# Side-chain replacements in a minibinder against a turtle C-type lectin-like protein

The target was a C-type lectin-like protein from Testudinoidea, possibly a single domain of it.

Target sequence: MEPVTYFSLCLLGCLICSHSLAAPPLSAGAQAVACPTGWFSFHDTCYRFFYQEKNWMEAEAHCQHQRHGAHLISIQSPGENKMLAHYIKEYHKKNRAVWIGLSDPTEDQGWRWTDNSMLSFTAWEKGQPNNLKANEHCAGSSPDSGFQKWHDYPCEERFSFICKHKP

Starting binder sequence: GDEERQALIGQLEQLAAILEERIRELAVKVKRQKAEEAEAVARAAREGRPVDDDDVWSAEDFKTLFRYNRYLNALEIARAMIAALRQ

Predicted starting complex, target first:
């Protein structure tokens, strides 16, 4: 690799590490990507991991502010769940849960996805959800399971999170 | 200066060309994995079962997918920078 190429890669690395690109896209000449810049695509759906730890409600609001129709992630299949476990492991270097879009807003064990998707697939850890203290009404992907199983947590806990947007 | 701007455009064009080549290589792998997944889905349907999480996508396949997406984003950024510098 030529020295000029190293300089260009360093410059691009700095831009990628920045969570914001200052200028809006200039033209229709931008590549037709299924997802916005900074989001990755899997099965025609867009995803983005956010490192900044927030409580569940703040995380959901953050997702909605990113794009119209974006929410904390709903997980609809074993394949999507497995992809997310690998995605989290690739980017998340802390032994802490990651928020998903599942909550019990009426506190009656009526779990639902914030994006109103049908709750048909579940990946609760064995014995979960276990609302023993009546204070765990939000769900996260558990680090002890390699992020493959879900646990309920107090909604005020602060975790990293994943947003999902279906174009 | 104008010479510095043109040198930066040239550097970004070289970077874009490298990214395009790497993206084409990764695209082949991603396309292959999607085809393998489609076959696994079809097999599960024929057997009257849901697609389970027996490894349709390996850990290496996911790393390839994530890299492919990173390079696509980087190329989009590089092209936007070139366009802005040329205005």
């Amino acid at each position: 690799m030529e020295p000029v190429t190293y300089f260009s890669l360093c410059l691009l690395g700095c831009l990628i590490c920045s969570h914001s690109l200052a200028a809006p896209p200039l033209s229709a000449g931008a590549q037709a990507v299924a997802c916005p810049t900074g989001w990755f695509s899997f099965h025609d759906t867009c995803y983005r991991f956010f490192y900044q730890e927030k409580n569940w409600m703040e995380a959901e609001a953050h997702c909605q502010h990113q794009r119209h129709g974006a929410h904390l992630i709903s997980i609809q299949s074993p394949g999507e769940n497995k992809m997310l476990a690998h995605y989290i492991k690739e980017y998340h270097k802390k032994n802490r849960a990651v928020w998903i879009g599942l909550s019990d807003p009426t506190e009656d064990q009526g779990w639902r996805w914030t994006d109103n998707s049908m709750l048909s697939f579940t990946a609760w850890e064995k014995g979960q959800p276990n609302n023993l203290k009546a204070n765990e009404h939000c769900a996260g992907s558990s680090p002890d399971s390699g992020f493959q199983k879900w646990h309920d947590y107090p909604c005020e806990e602060r975790f990293s999170f994943i947003c999902k947007h279906k174009p | 200066g104008d010479e510095e701007r043109q040198a930066l455009i040239g550097q970004l064009e070289q970077l874009a060309a490298i990214l395009e080549e790497r993206i084409r290589e990764l695209a082949v792998k991603v396309k292959r994995q999607k085809a393998e997944e489609a076959e696994a889905v079809a097999r599960a349907a024929r057997e009257g079962r849901p697609v389970d999480d027996d490894d349709v996508w390996s850990a290496e396949d996911f790393k390839t997918l994530f890299r492919y997406n990173r390079y696509l984003n980087a190329l989009e950024i590089a092209r936007a920078m070139i366009a802005a510098l040329r205005q």

All structures and binding outcomes here were predicted by computation, and none was measured.

## The binder's loop and its flanking helices

The first candidate carried E to Q at position 37, D to Q at position 55 and W to Q at position 57, and predicted binding was reduced. In the starting binder, E37 on helix 1 hydrogen-bonded to target H43. In the binder's loop, W57 lay against target F42 and made a backbone hydrogen bond to target K82, while D55 had no stable partner. The candidate could not be placed reliably on the target, so the loss could not be traced to any one replacement. The starting design remained the parent, the best so far and the basis for the next candidate.

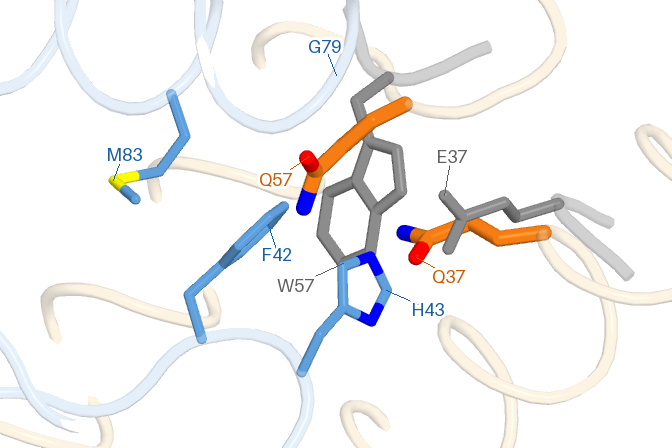
W to Q at position 57 and E to Q at position 37 near target F42 and H43, with old side chains in gray, new ones in orange and target residues in blue. In every panel, a dashed line is a polar contact in that particular model; some don't hold up in repeat predictions, and the text doesn't count them.

Combining E to D at position 4, D to W at position 53 and E to D at position 76 gave a predicted gain. The loop aspartate at 53 had only grazed target P78 and K82, whereas tryptophan rested on target P78 and G79. Proline and glycine offer a surface that a flat ring can cover closely, making this the likeliest source of the gain, though it was not isolated. Binder position 4 stayed out of contact, and the shorter D76 gave up a hydrogen bond to target T37 for a glancing touch. The binder shifted on the target, and all three replacements were carried forward.

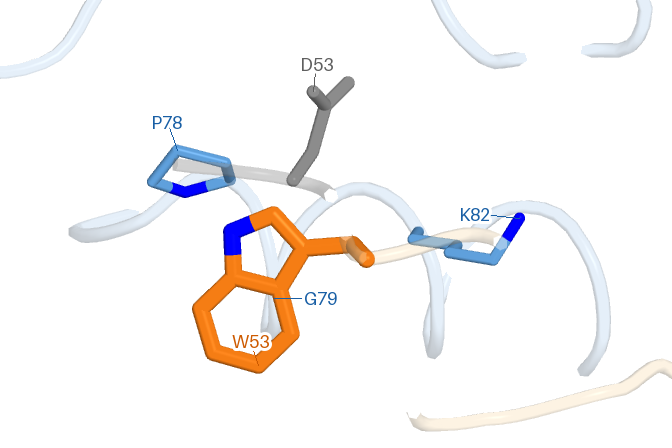
D to W at position 53, with target P78, G79 and K82.

With I to L at position 18, L to F at position 19 and I to V at position 77, predicted binding was unchanged. On helix 1, position 18 lost a marginal contact with target L9, while the new F19 reached target L12. On helix 2, position 77 moved from target T37 to target L12. These exchanges of nonpolar contact may have balanced out, and the parent was kept.

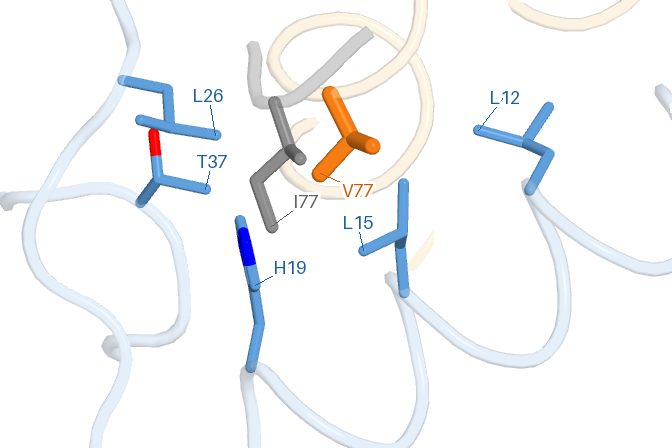
I to V at position 77, with target L12, L15 and T37.

Replacing Q with R at position 11 made no appreciable difference to predicted binding. This helix 1 glutamine had touched target F7 in the starting design but had no lasting contact in the parent. Arginine found none either, and was not retained.

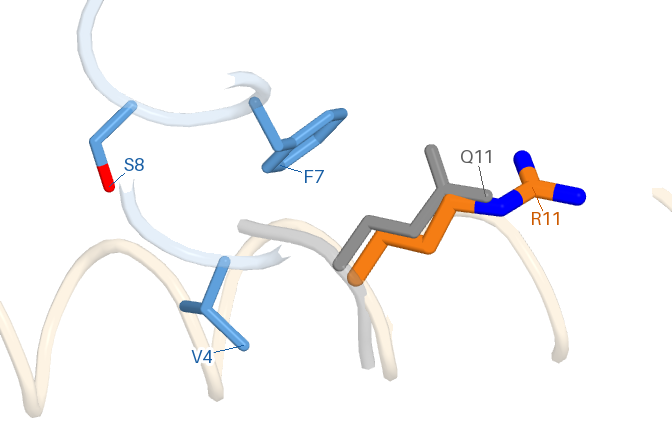
Q to R at position 11, with target V4, F7 and S8.

## Along the binder's second helix

A candidate with L to I at position 15, L to G at position 19 and F to I at position 66 was predicted to impair binding. Binder F66 had sat among target F40, H86, Y87 and E90, and the smaller isoleucine no longer reached Y87. So aromatic a site plausibly prefers a ring. However, glycine at 19, though out of contact like the leucine before it, could also have destabilized helix 1. Binder I15 gained a contact with target L9, but the set as a whole was dropped.

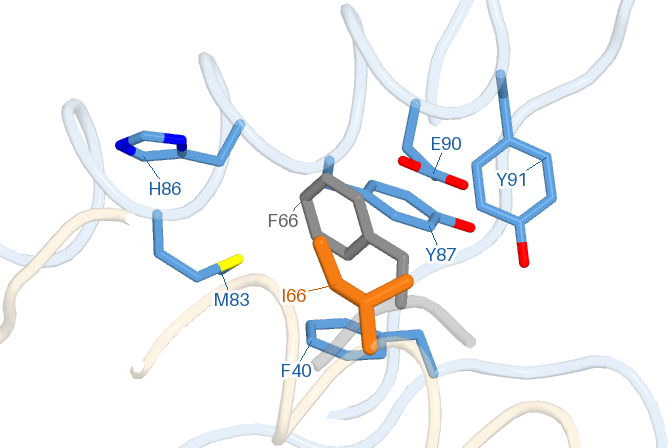
F to I at position 66, with target F40, H86, Y87 and E90.

On its own, N to K at position 73 brought a predicted loss. The asparagine had hydrogen-bonded to the backbone of G38 in a target loop, whereas lysine leaned on neighboring target T37 instead. A short polar side chain probably suited this close approach to the backbone better than a long, flexible one. Binder N73 stayed.

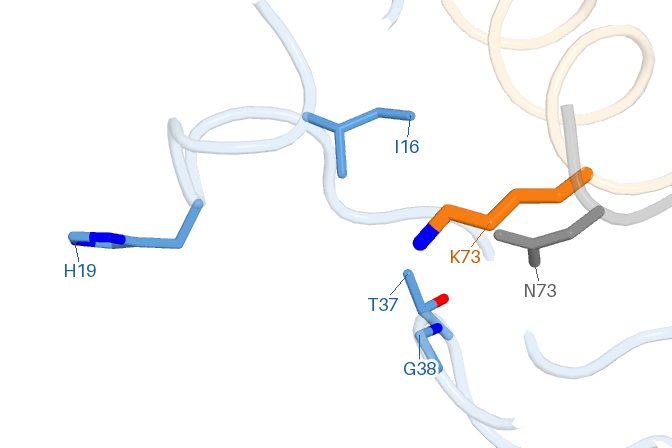
N to K at position 73, with target T37 and G38.

Next came L to V at position 19, A to L at position 59 and A to Y at position 80, which together reduced predicted binding. Binder L59 made fuller contact with target H86 than alanine had, and binder D76 settled against target T37 as the complex adjusted. Positions 19 and 80 had no consistent partner before or after. The contacts did not explain the loss, and the parent stood.

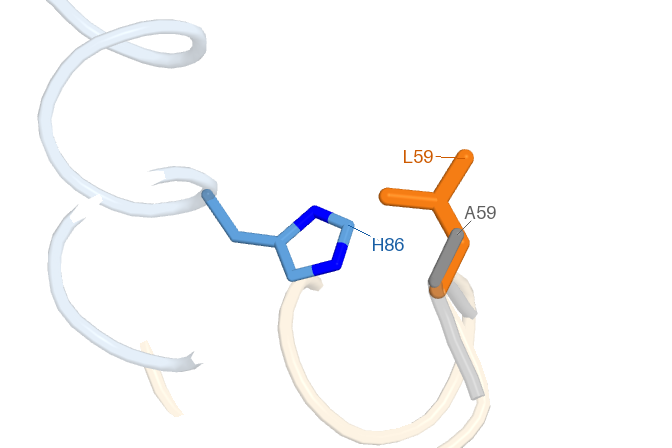
A to L at position 59 beside target H86, with the old binder superimposed on the new pose.

## The first helix and the target's N-terminal segment

Predicted binding held level after Q to Y at position 14. Glutamine had brushed target T5, and tyrosine lay against target V4. Covering a small nonpolar side chain so near the end of the target chain apparently added little, and the replacement was left behind.

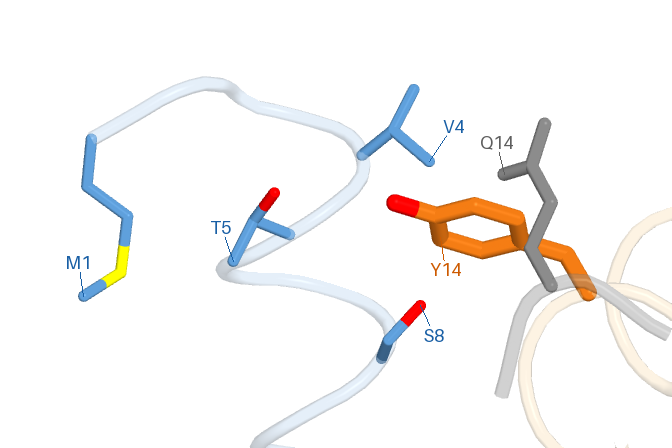
Q to Y at position 14, with target V4 and T5.

The replacement of L with E at position 15 also left predicted binding unchanged. The leucine had contacted target S8 and L12 in the starting design, but it had no persistent contact in the parent, and glutamate made none. That probably explained why a charge was tolerated. The parent kept its leucine.

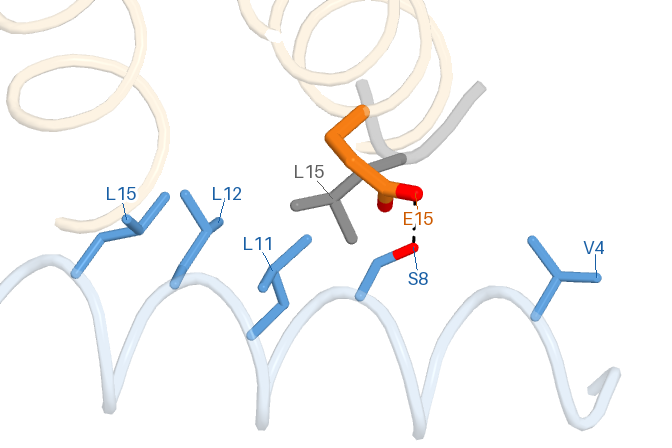
L to E at position 15, with target S8, L11 and L12.

## Around the target's strand and the K82 helix

Changing D to N at position 54 was neutral for predicted binding. This loop aspartate formed a salt bridge with target K82, and asparagine hydrogen-bonded to the same lysine. A polar partner seemed sufficient even without the charge, and binder D54 was kept.

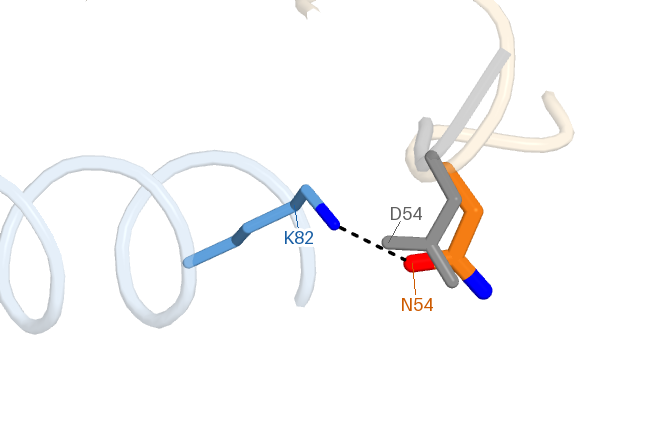
D to N at position 54 beside target K82, with the old binder superimposed on the new pose.

Together, Q to Y at position 11, E to H at position 37 and N to Q at position 69 produced a predicted loss. Binder Y11 picked up target V4, and binder H37 both hydrogen-bonded to target H43 and rested against it. On helix 2, Q69 still touched target F40 but lacked asparagine's hydrogen bond to the backbone of target S41. The extra methylene may have put the amide out of register with the strand, although the three replacements were not separated. None was adopted.

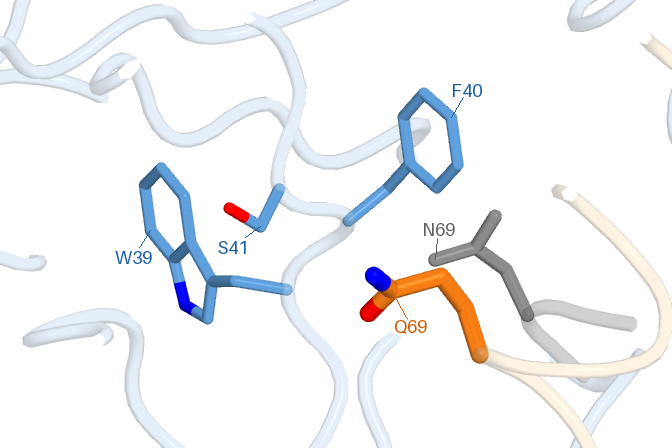
N to Q at position 69, with target W39, F40 and S41.

For N to S at position 73, predicted binding was about the same as the parent's. Serine preserved the hydrogen bond to the backbone of target G38, and binder D76 came to rest on target T37. Since lysine had lost that bond and fared worse, the bond appeared to matter more than which small residue supplied it. Asparagine remained in the parent.

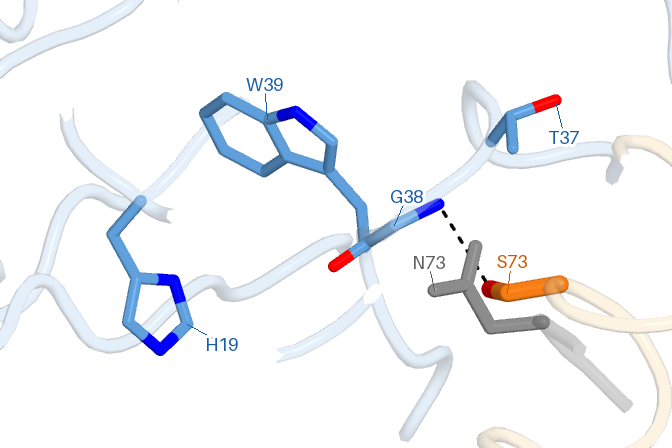
N to S at position 73, with target T37, G38 and W39.

The candidate bearing L to A at position 19, D to V at position 54 and F to M at position 62 showed reduced predicted binding and was set aside. In the parent, L19 had no regular contact, D54 paired with target K82, and F62 on helix 2 nestled against target K82, M83 and H86. Valine cannot offer lysine a polar side chain, and methionine lacks a rigid ring, so either could have contributed. No dependable model of the complex emerged to distinguish them.

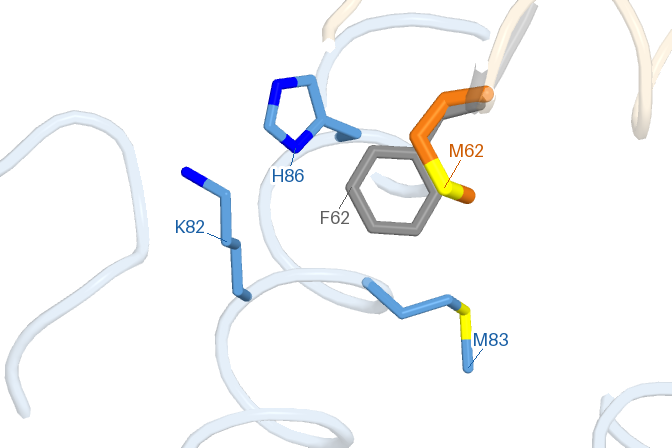
F to M at position 62 near target K82, M83 and H86, with the candidate superimposed on the parent's pose.

## Near target E90 and Y91

Reversing a charge, R to E at position 70 was predicted to improve binding. Arginine on helix 2 had formed a salt bridge with target E90. Glutamate instead lay against target H19 and Y91 and hydrogen-bonded to the tyrosine. The binder moved, bringing its F66 onto target M83 and Y91 and its A74 onto target L15. Exposed salt bridges often contribute little, and giving this one up may have let the helix seat more closely. This candidate became the parent.

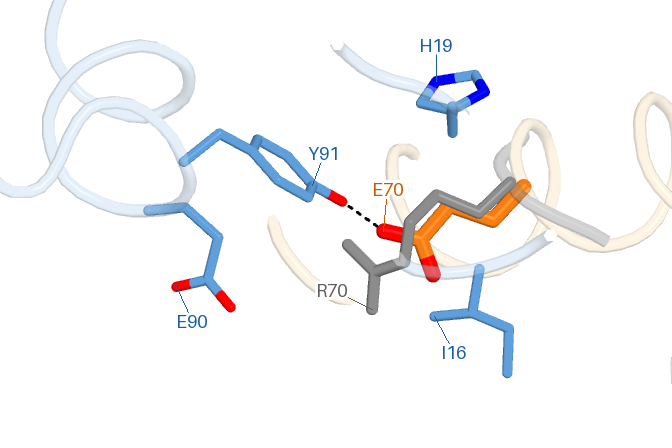
R to E at position 70, with target H19, E90 and Y91.

## The first helix opposite target H43

With E to G at position 37, the predicted loss was large. The hydrogen bond to target H43 disappeared, and as the binder shifted, its Q11 left target V4 and its A74 left target L15. Glycine probably both removed an anchoring side chain and loosened the helix, which would fit effects so far from the replacement. Binder E37 was retained.

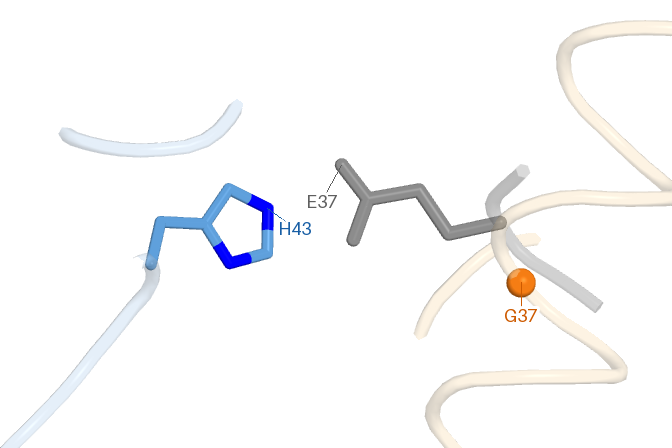
E to G at position 37, with target H43.

One helical turn away, K to Y at position 34 improved predicted binding. Lysine had no settled partner, whereas tyrosine lay on target F42 and H43 and hydrogen-bonded to the H43 backbone. Its ring and hydroxyl seemed well matched to a site offering both aromatic surface and an accessible backbone. Binder N69 also gained a further hydrogen bond to target S41, while binder E70 and I77 lost contact with target H19 and T37, respectively. The replacement was kept.

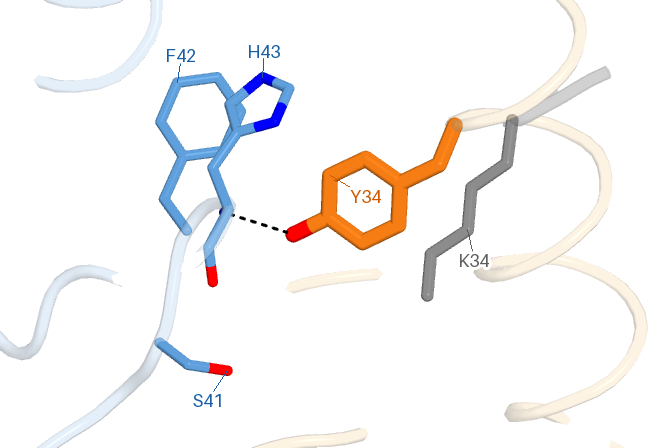
K to Y at position 34, with target S41, F42 and H43.

## The interface as a whole

That candidate was the best overall, with a confidently modelled interface and a large predicted gain over the start. It carried E to D at position 4, K to Y at position 34, D to W at position 53, R to E at position 70 and E to D at position 76.

Final binder sequence: GDEDRQALIGQLEQLAAILEERIRELAVKVKRQYAEEAEAVARAAREGRPVDWDDVWSAEDFKTLFRYNEYLNALDIARAMIAALRQ

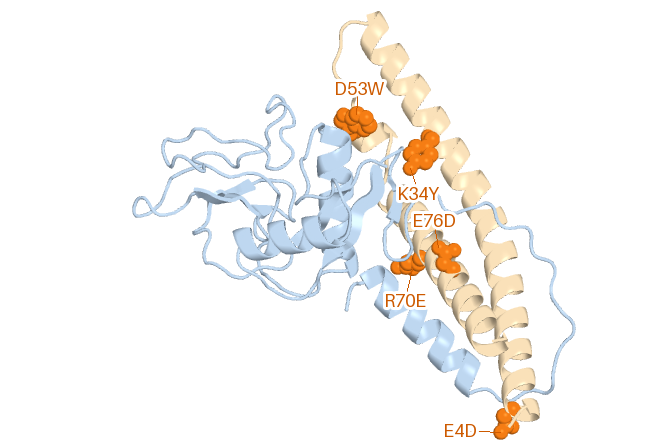
The whole final complex, with the target in pale blue, the binder in pale orange and side chains that differ from the start as orange spheres.

The predictions favored a largely aromatic binder face spread across the target's F40 to F42 strand and its P78 to Y91 helix. Binder Y34, W57, F62 and L65 gathered around target F42, while binder F62 and F66 covered target M83 and H86, with F66 extending to target Y87 and Y91. Binder W53 capped target P78 and G79. Of these, only tyrosine at 34 was tested alone, so the case for the others rested on contacts and combined replacements.

Around that face, the predictions favored polar side chains of suitable reach: glutamate at 37 for target H43, glutamate rather than arginine at 70 for target Y91, asparagine at 69 for target S41, asparagine or serine at 73 for the target G38 backbone, and aspartate or asparagine at 54 for target K82. Single replacements at binder positions 11, 14 and 15 mattered little. The clearest things to avoid were glycine at 37 and lysine at 73. With less certainty, the predictions also argued against lengthening the amide at 69, putting a nonpolar residue at 54, or removing the rings at 57, 62 and 66.